Q: The target is the mitochondrial import inner membrane translocase subunit Tim50 from Dictyostelium discoideum: PGGKKYTLVIDIDALTEITKTSKYPTLYKRAGLDFFLDHLRKDYEIYLYFNGNIPQNKYEQLQFKIDTNGKYFTGLLYPETGIKERNQFSKKIEMLDRDPSKVIFIDAASPYDHPNVINIGKFKSNSKDKLLIELLPVLESF

The starting binder is an antibody Fv: VH: EVQLVESGGGLVQPGGSLRLSCAASGFTFSSYNMNWVRQAPGKGLEWVSYISSSGSYIYYADSVKGRFTISRDNAKNSLSLQMNSLRDEDTAVYYCARETVEYDSYGMDVWGQGTTVTVSS VL: DIQMTQSPSSVSASVGDRVTITCRASQGISSWLAWYQQKPGKAPKFLIYAASSLQSGVPSRFSGSGSGTDFTLTISSLQPEDFATYYCQQANSFPYTFGGGTKVEIK

Predicted starting complex, target first:
Amino acid sequence: PGGKKYTLVIDIDALTEITKTSKYPTLYKRAGLDFFLDHLRKDYEIYLYFNGNIPQNKYEQLQFKIDTNGKYFTGLLYPETGIKERNQFSKKIEMLDRDPSKVIFIDAASPYDHPNVINIGKFKSNSKDKLLIELLPVLESF
Amino acid sequence: EVQLVESGGGLVQPGGSLRLSCAASGFTFSSYNMNWVRQAPGKGLEWVSYISSSGSYIYYADSVKGRFTISRDNAKNSLSLQMNSLRDEDTAVYYCARETVEYDSYGMDVWGQGTTVTVSS
Amino acid sequence: DIQMTQSPSSVSASVGDRVTITCRASQGISSWLAWYQQKPGKAPKFLIYAASSLQSGVPSRFSGSGSGTDFTLTISSLQPEDFATYYCQQANSFPYTFGGGTKVEIK
């Protein structure tokens, strides 16, 4: 699916933070998130990656909060039960049946060092950083 | 009052089938993930199956995969478990259980009274 | 699958005693652990979520702690109504799994 365009896999922690500063936890979107995803979906297949810090039963709820109309994400990726974390990423890429050289990861914090991994740090909701917007020209140059 | 009521349990021979139902009332059923959990006589709790609020994500314990089918009808506020190819080890009290919707509050906060399934040879 | 090992399997204690129950996960589950109380003939009752957060209406003598793989449930001053079996459950990933249970008996 997607044919000749690149695939983007984005760690949810690079896009959002769930803060517990109120009685009810709140999901905050990183600055420019909707603009970022809306621009990239035209040329990229976009997968939302759940890194194992979020229980599996919350995936549907979180996807809906980020992508209410179902227009950004091609699908979800998450660790399989019983598989070591560092190997789960490679297995998910193989399951996508995609050329690995055309898969780009946007990662929040990872010991995995790979030429197609861009680490932009974990989003903190009290930050006003513009890292997603600054990344757009890099991703659009491919 | 928030309530879950199971029904459909009974005595069945090995290889037979039963369909369990769980009627929900007192809350917005379509907003909640749901589970089936069972407890064999004198034994602990065993998770059986999960269905997300929309029905889009479904998971099963390995012991029931391929034999049991969880489903929900959000218009009728009902959860179902179709149980086929029943075995002696499926004998248990079956509970339906609601998951909390709060992001960092995960667990089964409302349980039914249970319905008993007995599979005897 | 994540195996949950719960200990002890049973404990006898007097009213007023402090009771501690442990639960160990076979791999890291962060803080995604719940505790339940079950009295004979009744459905389980939700006590604690996120390893340490008390469900509404649960007495303050109950507390939970831990993260990663090692978790505890503590009853600071045992009351007669606390006679029950207690279960931990990981909610990190499917399949959900329960500990084997701890029966608390009042001496």
């Amino acid at each position: 699916p997607g044919g000749k365009k690149y695939t983007l896999v984005i760690d949810i922690d690079a896009l959002t933070e769930i803060t517990k500063t109120s009685k009810y936890p709140t999901l905050y979107k990183r600055a420019g998130l909707d603009f970022f995803l809306d621009h990239l979906r035209k040329d990229y297949e976009i997968y939302l990656y759940f890194n194992g810090n979020i229980p599996q039963n919350k995936y549907e709820q979180l996807q809906f909060k980020i992508d209410t109309n179902g227009k950004y994400f091609t699908g979800l990726l998450y660790p399989e039960t019983g598989i070591k974390e560092r190997n789960q990423f490679s297995k998910k890429i193989e399951m996508l049946d995609r050329d690995p050289s055309k898969v780009i990861f946007i990662d929040a914090a990872s010991p995995y060092d790979h030429p197609n991994v861009i680490n932009i740090g974990k989003f903190k909701s009290n930050s006003k950083d513009k890292l997603l917007i600054e990344l757009l020209p890099v991703l659009e140059s491919f | 009052e928030v309530q879950l009521v199971e029904s459909g349990g009974g005595l069945v021979q090995p290889g037979g089938s039963l369909r369990l139902s769980c009627a929900a009332s007192g809350f917005t059923f379509s907003s909640y993930n749901m589970n089936w959990v069972r407890q064999a006589p004198g034994k602990g709790l065993e998770w059986v199956s999960y269905i997300s609020s929309s029905g889009s994500y479904i998971y099963y314990a390995d012991s029931v995969k391929g034999r049991f089918t969880i489903s929900r009808d959000n218009a009728k506020n009902s959860l179902s478990l179709q149980m086929n190819s029943l075995r002696d080890e499926d004998t248990a009290v079956y509970y339906c259980a609601r998951e909390t919707v709060e992001y960092d509050s995960y667990g089964m906060d409302v349980w039914g009274q249970g319905t008993t399934v007995t599979v005897s040879s | 699958d994540i195996q949950m090992t719960q200990s002890p399997s049973s404990v006898s204690a007097s009213v007023g005693d402090r009771v501690t129950i442990t639960c160990r996960a076979s791999q890291g589950i962060s803080s995604w652990l719940a505790w339940y109380q079950q009295k004979p003939g009744k459905a389980p009752k939700f006590l604690i979520y996120a390893a340490s957060s008390l469900q509404s209406g649960v007495p303050s003598r109950f507390s939970g702690s831990g993260s990663g793989t090692d978790f505890t449930l503590t009853i600071s001053s045992l009351q007669p109504e606390d006679f029950a079996t207690y279960y931990c459950q990981q909610a990190n990933s499917f399949p959900y799994t329960f500990g084997g249970g701890t029966k608390v008996e009042i001496k």

What is the site like?

A: It centers on a Tim50 helix running from Gln56 to Phe64, with the loop before it and nearby strand and loop residues such as Ile18, Pro25 and Tyr78. Numbering is sequential along each chain, rather than by an antibody scheme. All structures and binding effects here are predictions, so experiments might show something different. The starting antibody, our first parent sequence, has no reliable placement on the target.

Q: What's the binding verdict on heavy-chain p.Asn33Ser + p.Tyr57Trp + p.Val101Ile?

A: Indifferent: predicted binding stays just as poor. The design shortens a polar side chain in CDR-H1 and adds hydrophobic bulk in CDR-H2 and CDR-H3, but it settles into no dependable pose, so there are no contacts to interpret. The parent sequence stays.

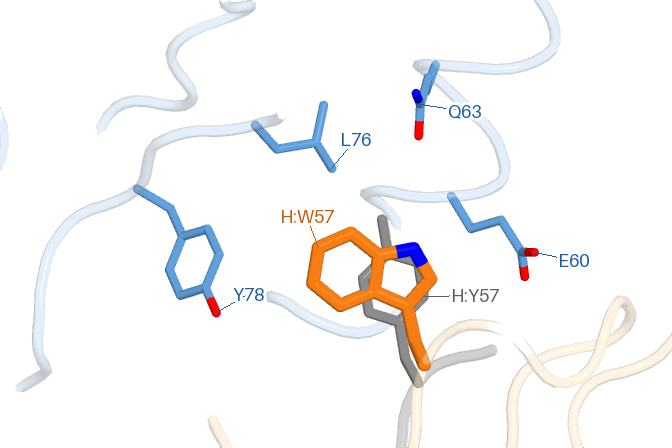
Heavy-chain p.Tyr57Trp is shown with the old side chain gray, the new one orange, and target Glu60, Gln63, Leu76 and Tyr78 blue. Dashes in these pictures mark polar contacts in a single prediction; the discussion ignores those that don't recur across predictions.

Q: Is heavy-chain p.Asn33Ser + p.Gly55Ser + p.Tyr106Trp a stronger binder than the parent sequence, or a weaker one?

A: Neither; it is predicted to bind equally poorly. Replacing a flexible CDR-H2 glycine and enlarging a CDR-H3 ring, alongside the smaller CDR-H1 residue, leaves the placement uncertain. These changes are dropped.

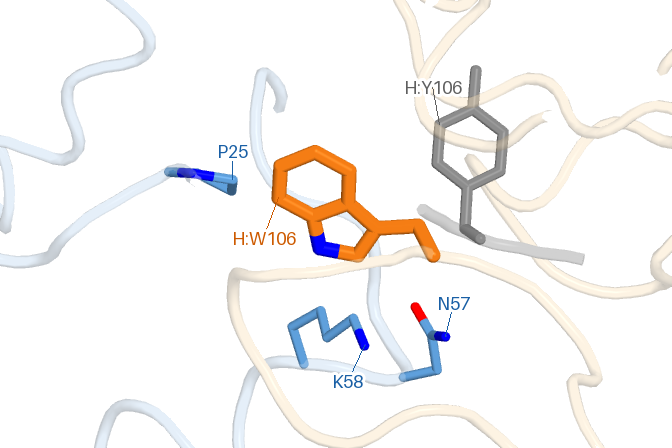
Heavy-chain p.Tyr106Trp is shown with target Pro25, Asn57 and Lys58.

Q: Does heavy-chain p.Asn33Tyr + light-chain p.Ser31Asp sacrifice binding strength?

A: No, but there is little predicted strength to preserve. A ring in CDR-H1 and a negative charge in CDR-L1 still yield no convincing complex, and neither is kept.

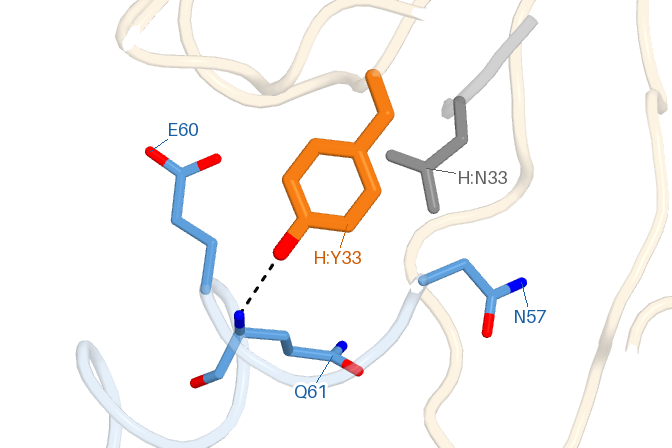
Heavy-chain p.Asn33Tyr appears with target Asn57, Glu60 and Gln61.

Q: Could heavy-chain p.Tyr103Trp + light-chain p.Ser30Tyr + p.Ser93Arg give a tighter hold on the target?

A: Yes, a far tighter predicted hold, now with a defined pose. Heavy-chain Trp103 in CDR-H3 nestles against target Ile18, Pro25, Lys58 and Leu62. Counting the lysine's hydrocarbon stem, that is a largely nonpolar patch, well suited to a broad ring. Light-chain Tyr30 lies against target Gly52 and Asn53.

Light-chain Arg93 in CDR-L3 rests along target Gln56 and hydrogen bonds to the Ile54 backbone and to Tyr59, using a reach that serine lacks. The changes arrive together, so none earns sole credit. This design becomes the parent sequence.

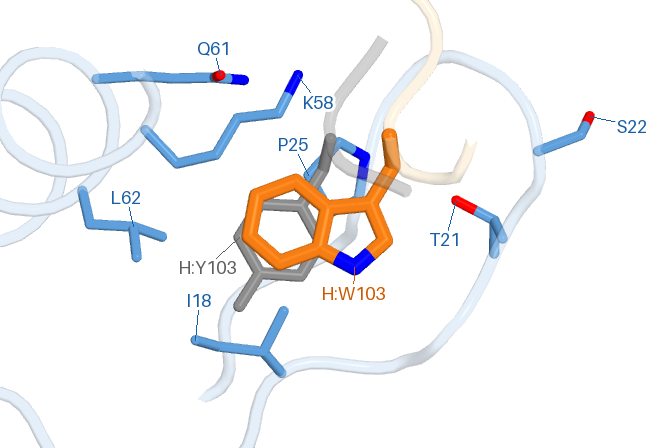
Heavy-chain p.Tyr103Trp is shown with target residues including Ile18, Pro25, Lys58 and Leu62.

Q: What's the verdict on heavy-chain p.Val101Ile + p.Glu102Asp?

A: Indifferent: no real change in predicted binding. Heavy-chain residue 101 only grazes target Lys58 as either valine or isoleucine. Heavy-chain Asp102 keeps the glutamate's backbone hydrogen bond to target Lys58 and its packing against Lys23, adding a salt bridge there. Meanwhile, light-chain Gln27 loses its packing against target Thr81. The gain and loss may cancel, or both may be minor. The parent sequence stands.

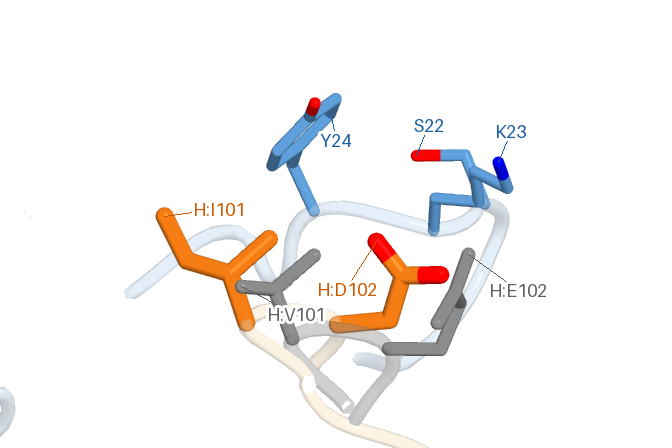
Heavy-chain p.Val101Ile + p.Glu102Asp appears with target Ser22, Lys23 and Tyr24.

Q: Which better describes heavy-chain p.Asn33Ser + p.Trp103Tyr + light-chain p.Ser93 restored by p.Arg93Ser: stronger or weaker?

A: A far weaker binder, by prediction. The pose is no longer reliable. The design gives up both the tryptophan on the nonpolar patch and the arginine's hydrogen bonds, whereas heavy-chain Asn33 only brushes target Asn57 in the parent. The two reversions therefore seem the likelier causes. Nothing carries forward.

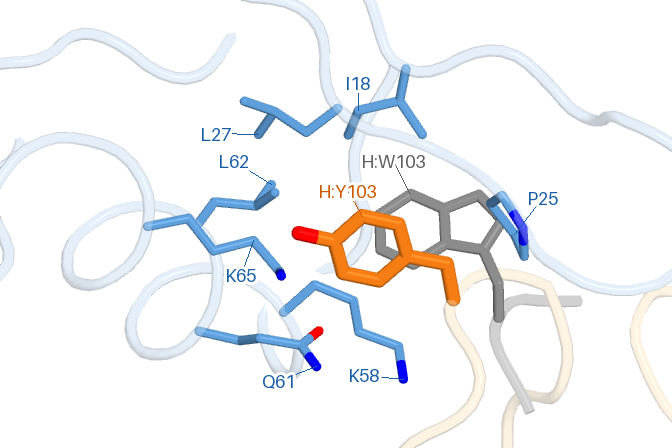
Heavy-chain p.Trp103Tyr is drawn with target residues including Ile18, Pro25, Lys58 and Leu62.

Q: Does heavy-chain p.Asn33Ser + light-chain p.Arg93Ser sacrifice binding strength?

A: Yes, a great deal of predicted strength is sacrificed. Heavy-chain Trp103 is present this time, yet cannot maintain the pose. Serine at light-chain 93 is probably too short to link the target's Ile54 backbone with Tyr59, although a contribution from the heavy-chain change cannot be excluded. The parent sequence is retained.

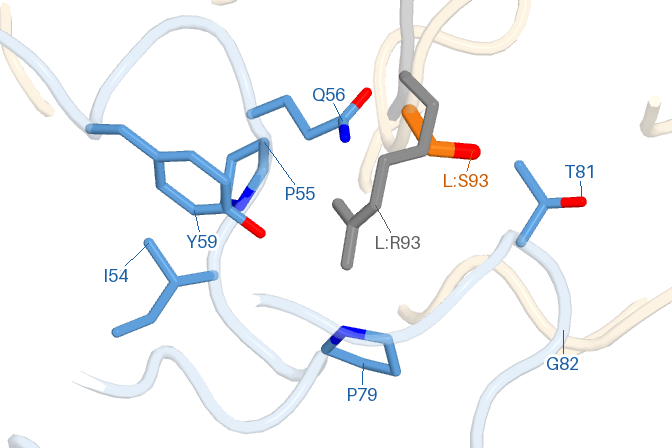
Light-chain p.Arg93Ser is shown with target residues including Ile54, Gln56 and Tyr59.

Q: Could heavy-chain p.Ser53Tyr + p.Ile58Thr + p.Trp103Phe + light-chain p.Leu54Arg tighten the hold?

A: Yes, the modelled hold is slightly tighter. Heavy-chain Tyr53 leans against target Glu60, which the serine hardly reaches. Heavy-chain Phe103 covers the same patch as tryptophan, suggesting that a smaller nonpolar ring also fits. Heavy-chain Thr58 and light-chain Arg54, like the residues they replace, make no lasting target contact.

Elsewhere, heavy-chain Asp104 gains packing against target Lys20, while heavy-chain Tyr106 loses it against target Pro55 and Lys58. The new tyrosine is a plausible source of the small gain, but is not isolated. All four changes enter the parent sequence.

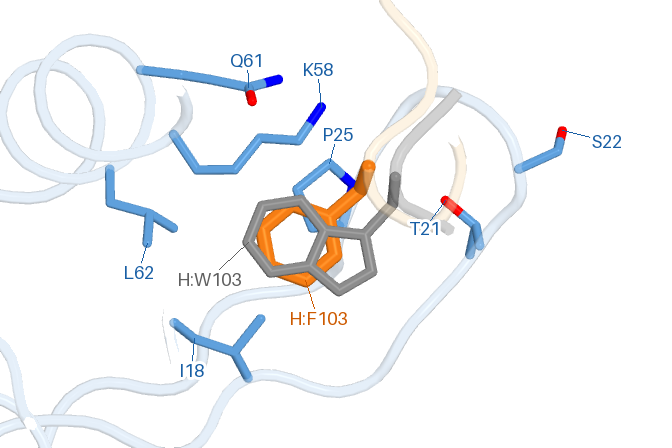
Heavy-chain p.Trp103Phe appears with target residues including Ile18, Pro25, Lys58 and Leu62.

Q: What's the binding verdict on heavy-chain p.Tyr50Trp + p.Glu102Asp + p.Phe103Trp?

A: Indifferent: computed binding is about the same. Both larger rings meet the same partners as before, with heavy-chain Trp50 against target Asn57. Heavy-chain Asp102 trades packing against target Lys23 for a salt bridge. Among other shifts, heavy-chain Tyr106 regains its packing, but hydrogen bonds disappear between heavy-chain Glu99 and target Asn57, and between light-chain Trp32 and the target Asn53 backbone. It looks like an even exchange, and the parent sequence stays.

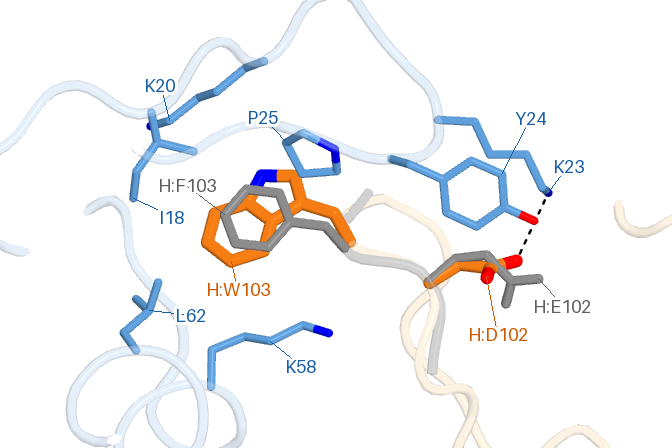
Heavy-chain p.Glu102Asp + p.Phe103Trp is shown with target residues including Ile18, Lys23, Pro25 and Lys58.

Q: Is heavy-chain p.Val101Thr + p.Glu102Asp + p.Phe103Trp stronger or weaker than the parent sequence?

A: Neither; it is expected to bind equivalently. In the heavy chain, Thr101 only skims the target, Asp102 lacks the backbone hydrogen bond to target Lys58, and Trp103 extends to target Lys20 as Asp104 loses that contact. Heavy-chain Ser56 gains a hydrogen bond to target Glu60, while heavy-chain Tyr59 loses one to target Gln56. These and other shifts seem to balance, and the changes are not kept.

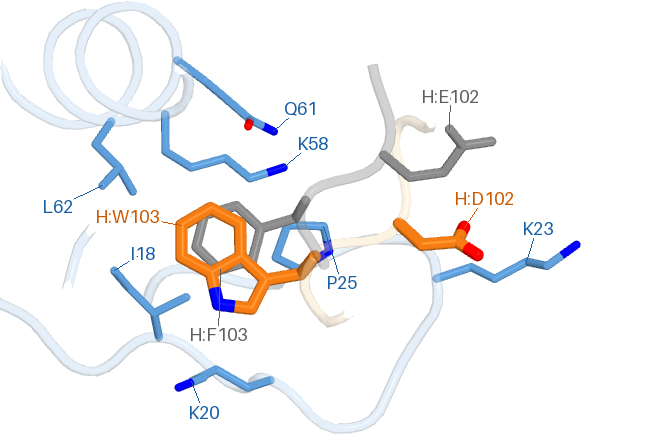
Heavy-chain p.Glu102Asp + p.Phe103Trp is drawn with target residues including Lys20, Lys23, Lys58 and Leu62.

Q: Does heavy-chain p.Phe103Trp + light-chain p.Ala91Tyr sacrifice binding strength?

A: No, predicted strength improves. Light-chain Ala91 only brushes target Pro55, Gln56 and Asn57, whereas tyrosine sits against Pro55, and aromatic rings generally pair well with proline. Light-chain Arg93 also gains contact with target Tyr78, though light-chain Gln27 and Trp32 lose hydrogen bonds to the target backbone.

Heavy-chain Trp103 keeps the phenylalanine's partners. Since it also appears in the two preceding neutral designs, the tyrosine seems the likelier contributor, but they may act together. Both join the parent sequence.

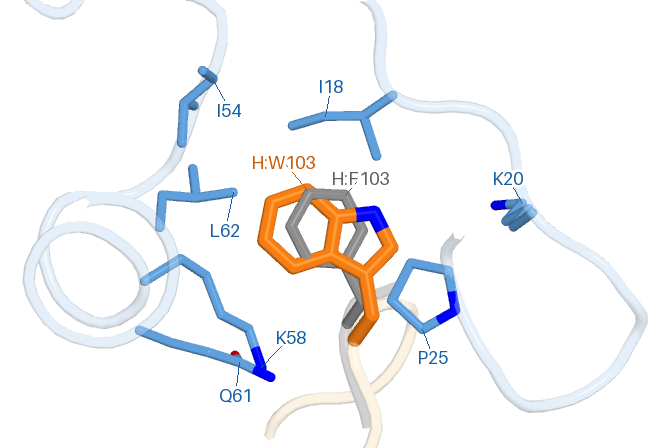
Heavy-chain p.Phe103Trp appears with target residues including Ile18, Pro25, Lys58 and Leu62.

Q: Could heavy-chain p.Tyr106Phe give a tighter hold?

A: No, the predicted hold stays similar. Without its hydroxyl, the ring goes from grazing target Asn57 to resting against it, and heavy-chain Tyr59 gains packing against target Gln56. However, light-chain Gln27, Tyr91 and Arg93 lose packing against target Thr81, Pro55 and Tyr78, respectively. The hydroxyl appears dispensable, but removing it offers no advantage, so the parent sequence stands.

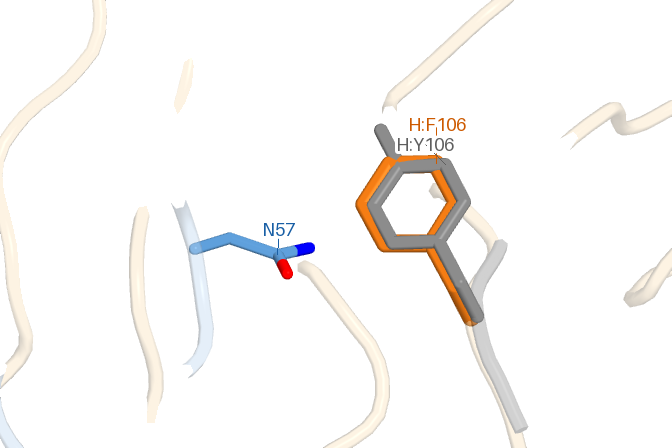
Heavy-chain p.Tyr106Phe is shown with target Asn57.

Q: What's the verdict on heavy-chain p.Tyr50Trp + p.Glu102Asp + light-chain p.Gln89Leu?

A: Unfavorable: weaker predicted binding. Heavy-chain Trp50 meets target Asn57 more fully than tyrosine does, and heavy-chain Asp102 adds contact with target Lys23. Light-chain residue 89 has no persistent target contact in either form.

The cost may be indirect: heavy-chain Tyr53 shifts from target Glu60 to Gln61, and light-chain Tyr91 and Arg93 lose their packing against target Pro55 and Tyr78. New backbone hydrogen bonds also form, so the contacts do not fully explain the decline. The design is set aside.

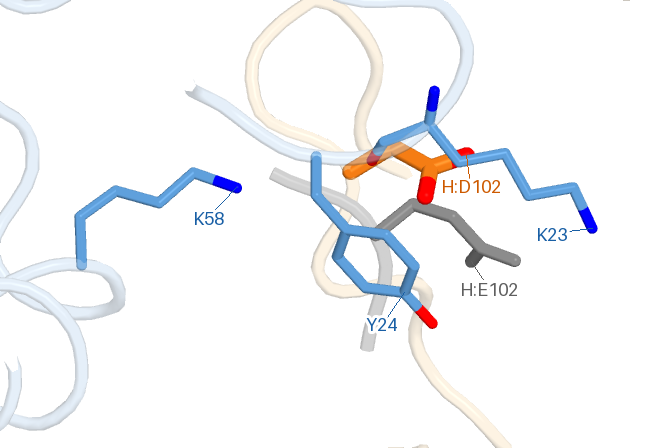
Heavy-chain p.Glu102Asp is drawn with target Lys23, Tyr24 and Lys58.

Q: Which better describes heavy-chain p.Tyr50Trp + p.Glu102Asp + p.Gly107Ala: stronger or weaker?

A: Neither; modelled binding is equivalent. Heavy-chain Trp50 again lies against target Asn57, heavy-chain Asp102 preserves the backbone bond to target Lys58, and heavy-chain residue 107 still makes no steady contact. Light-chain Tyr91 loses its proline packing, perhaps offset by new contacts from heavy-chain Glu99 and Val101 to target Asn57 and Lys58. The two changes shared with the previous design thus need not be harmful. The parent sequence stays.

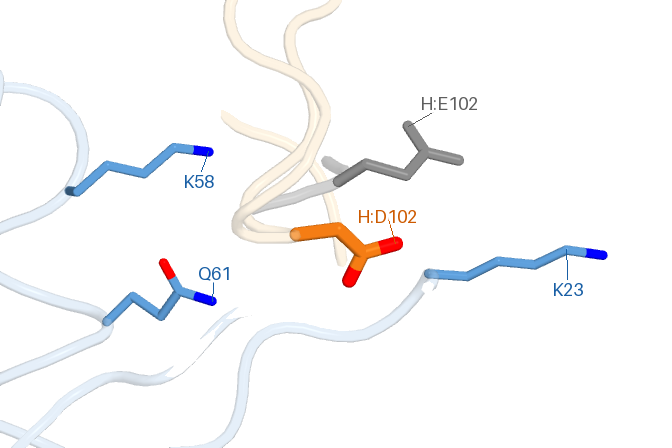
Heavy-chain p.Glu102Asp appears with target Lys23, Lys58 and Gln61.

Q: Does heavy-chain p.Tyr50Trp + p.Tyr106Phe + light-chain p.Gln89Leu sacrifice binding strength?

A: No, predicted strength is preserved. Both new rings press against target Asn57, which the tyrosines only skim. Light-chain Trp32 gains packing and a hydrogen bond with target Asn53, while light-chain Tyr91 again loses its packing against target Pro55. Light-chain Leu89, still without a stable target contact, is tolerated here, so the earlier decline probably depends on the combination. These changes are not adopted.

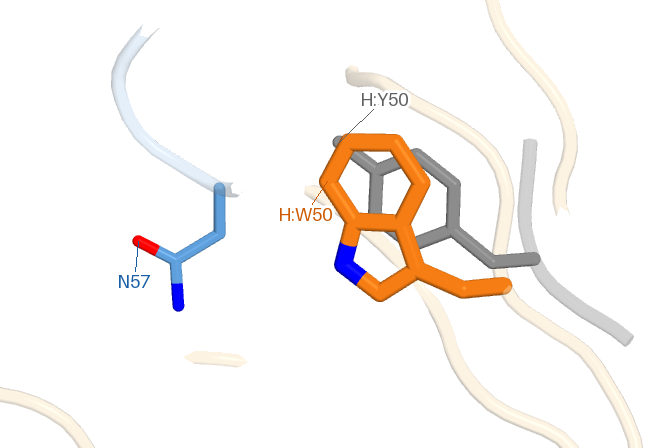
Heavy-chain p.Tyr50Trp is shown with target Asn57.

Q: Which design is best overall?

A: The one carrying heavy-chain p.Ser53Tyr + p.Ile58Thr + p.Tyr103Trp and light-chain p.Ser30Tyr + p.Leu54Arg + p.Ala91Tyr + p.Ser93Arg. It is predicted to bind far better than the start, with moderate confidence in the interface. Its sequence is: VH: EVQLVESGGGLVQPGGSLRLSCAASGFTFSSYNMNWVRQAPGKGLEWVSYISYSGSYTYYADSVKGRFTISRDNAKNSLSLQMNSLRDEDTAVYYCARETVEWDSYGMDVWGQGTTVTVSS VL: DIQMTQSPSSVSASVGDRVTITCRASQGIYSWLAWYQQKPGKAPKFLIYAASSRQSGVPSRFSGSGSGTDFTLTISSLQPEDFATYYCQQYNRFPYTFGGGTKVEIK

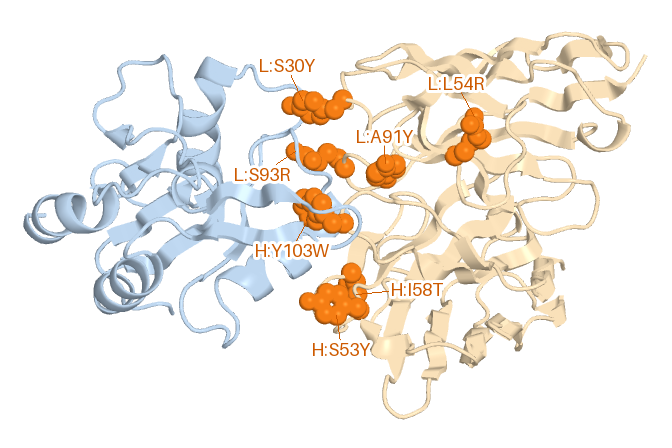
The whole final complex shows the target in pale blue, the binder in pale orange, and side chains that differ from the start as orange spheres.

Q: What does this target want from a binder?

A: The predictions favor tryptophan or phenylalanine at heavy-chain 103, against target Ile18, Pro25, Lys58 and Leu62, and a long hydrogen-bond donor, arginine, at light-chain 93, reaching the target's Ile54 backbone and Tyr59. Favored designs also replace small residues with tyrosines: light-chain 30 against target Gly52 and Asn53, heavy-chain 53 against target Glu60, and light-chain 91 against target Pro55, although that last contact can be traded for others.

Polar partners complete the modelled interface. Heavy-chain Ser52 and Ser54 hydrogen bond to target Glu60, heavy-chain Tyr59 to target Gln56, and heavy-chain Glu99 and light-chain Tyr96 to target Asn57.

The predictions argue against serine at light-chain 93, at least alongside heavy-chain Ser33, and against combining heavy-chain Trp50 and Asp102 with light-chain Leu89. Designs that add packing at target Asn57 or a salt bridge to target Lys23 show no predicted benefit.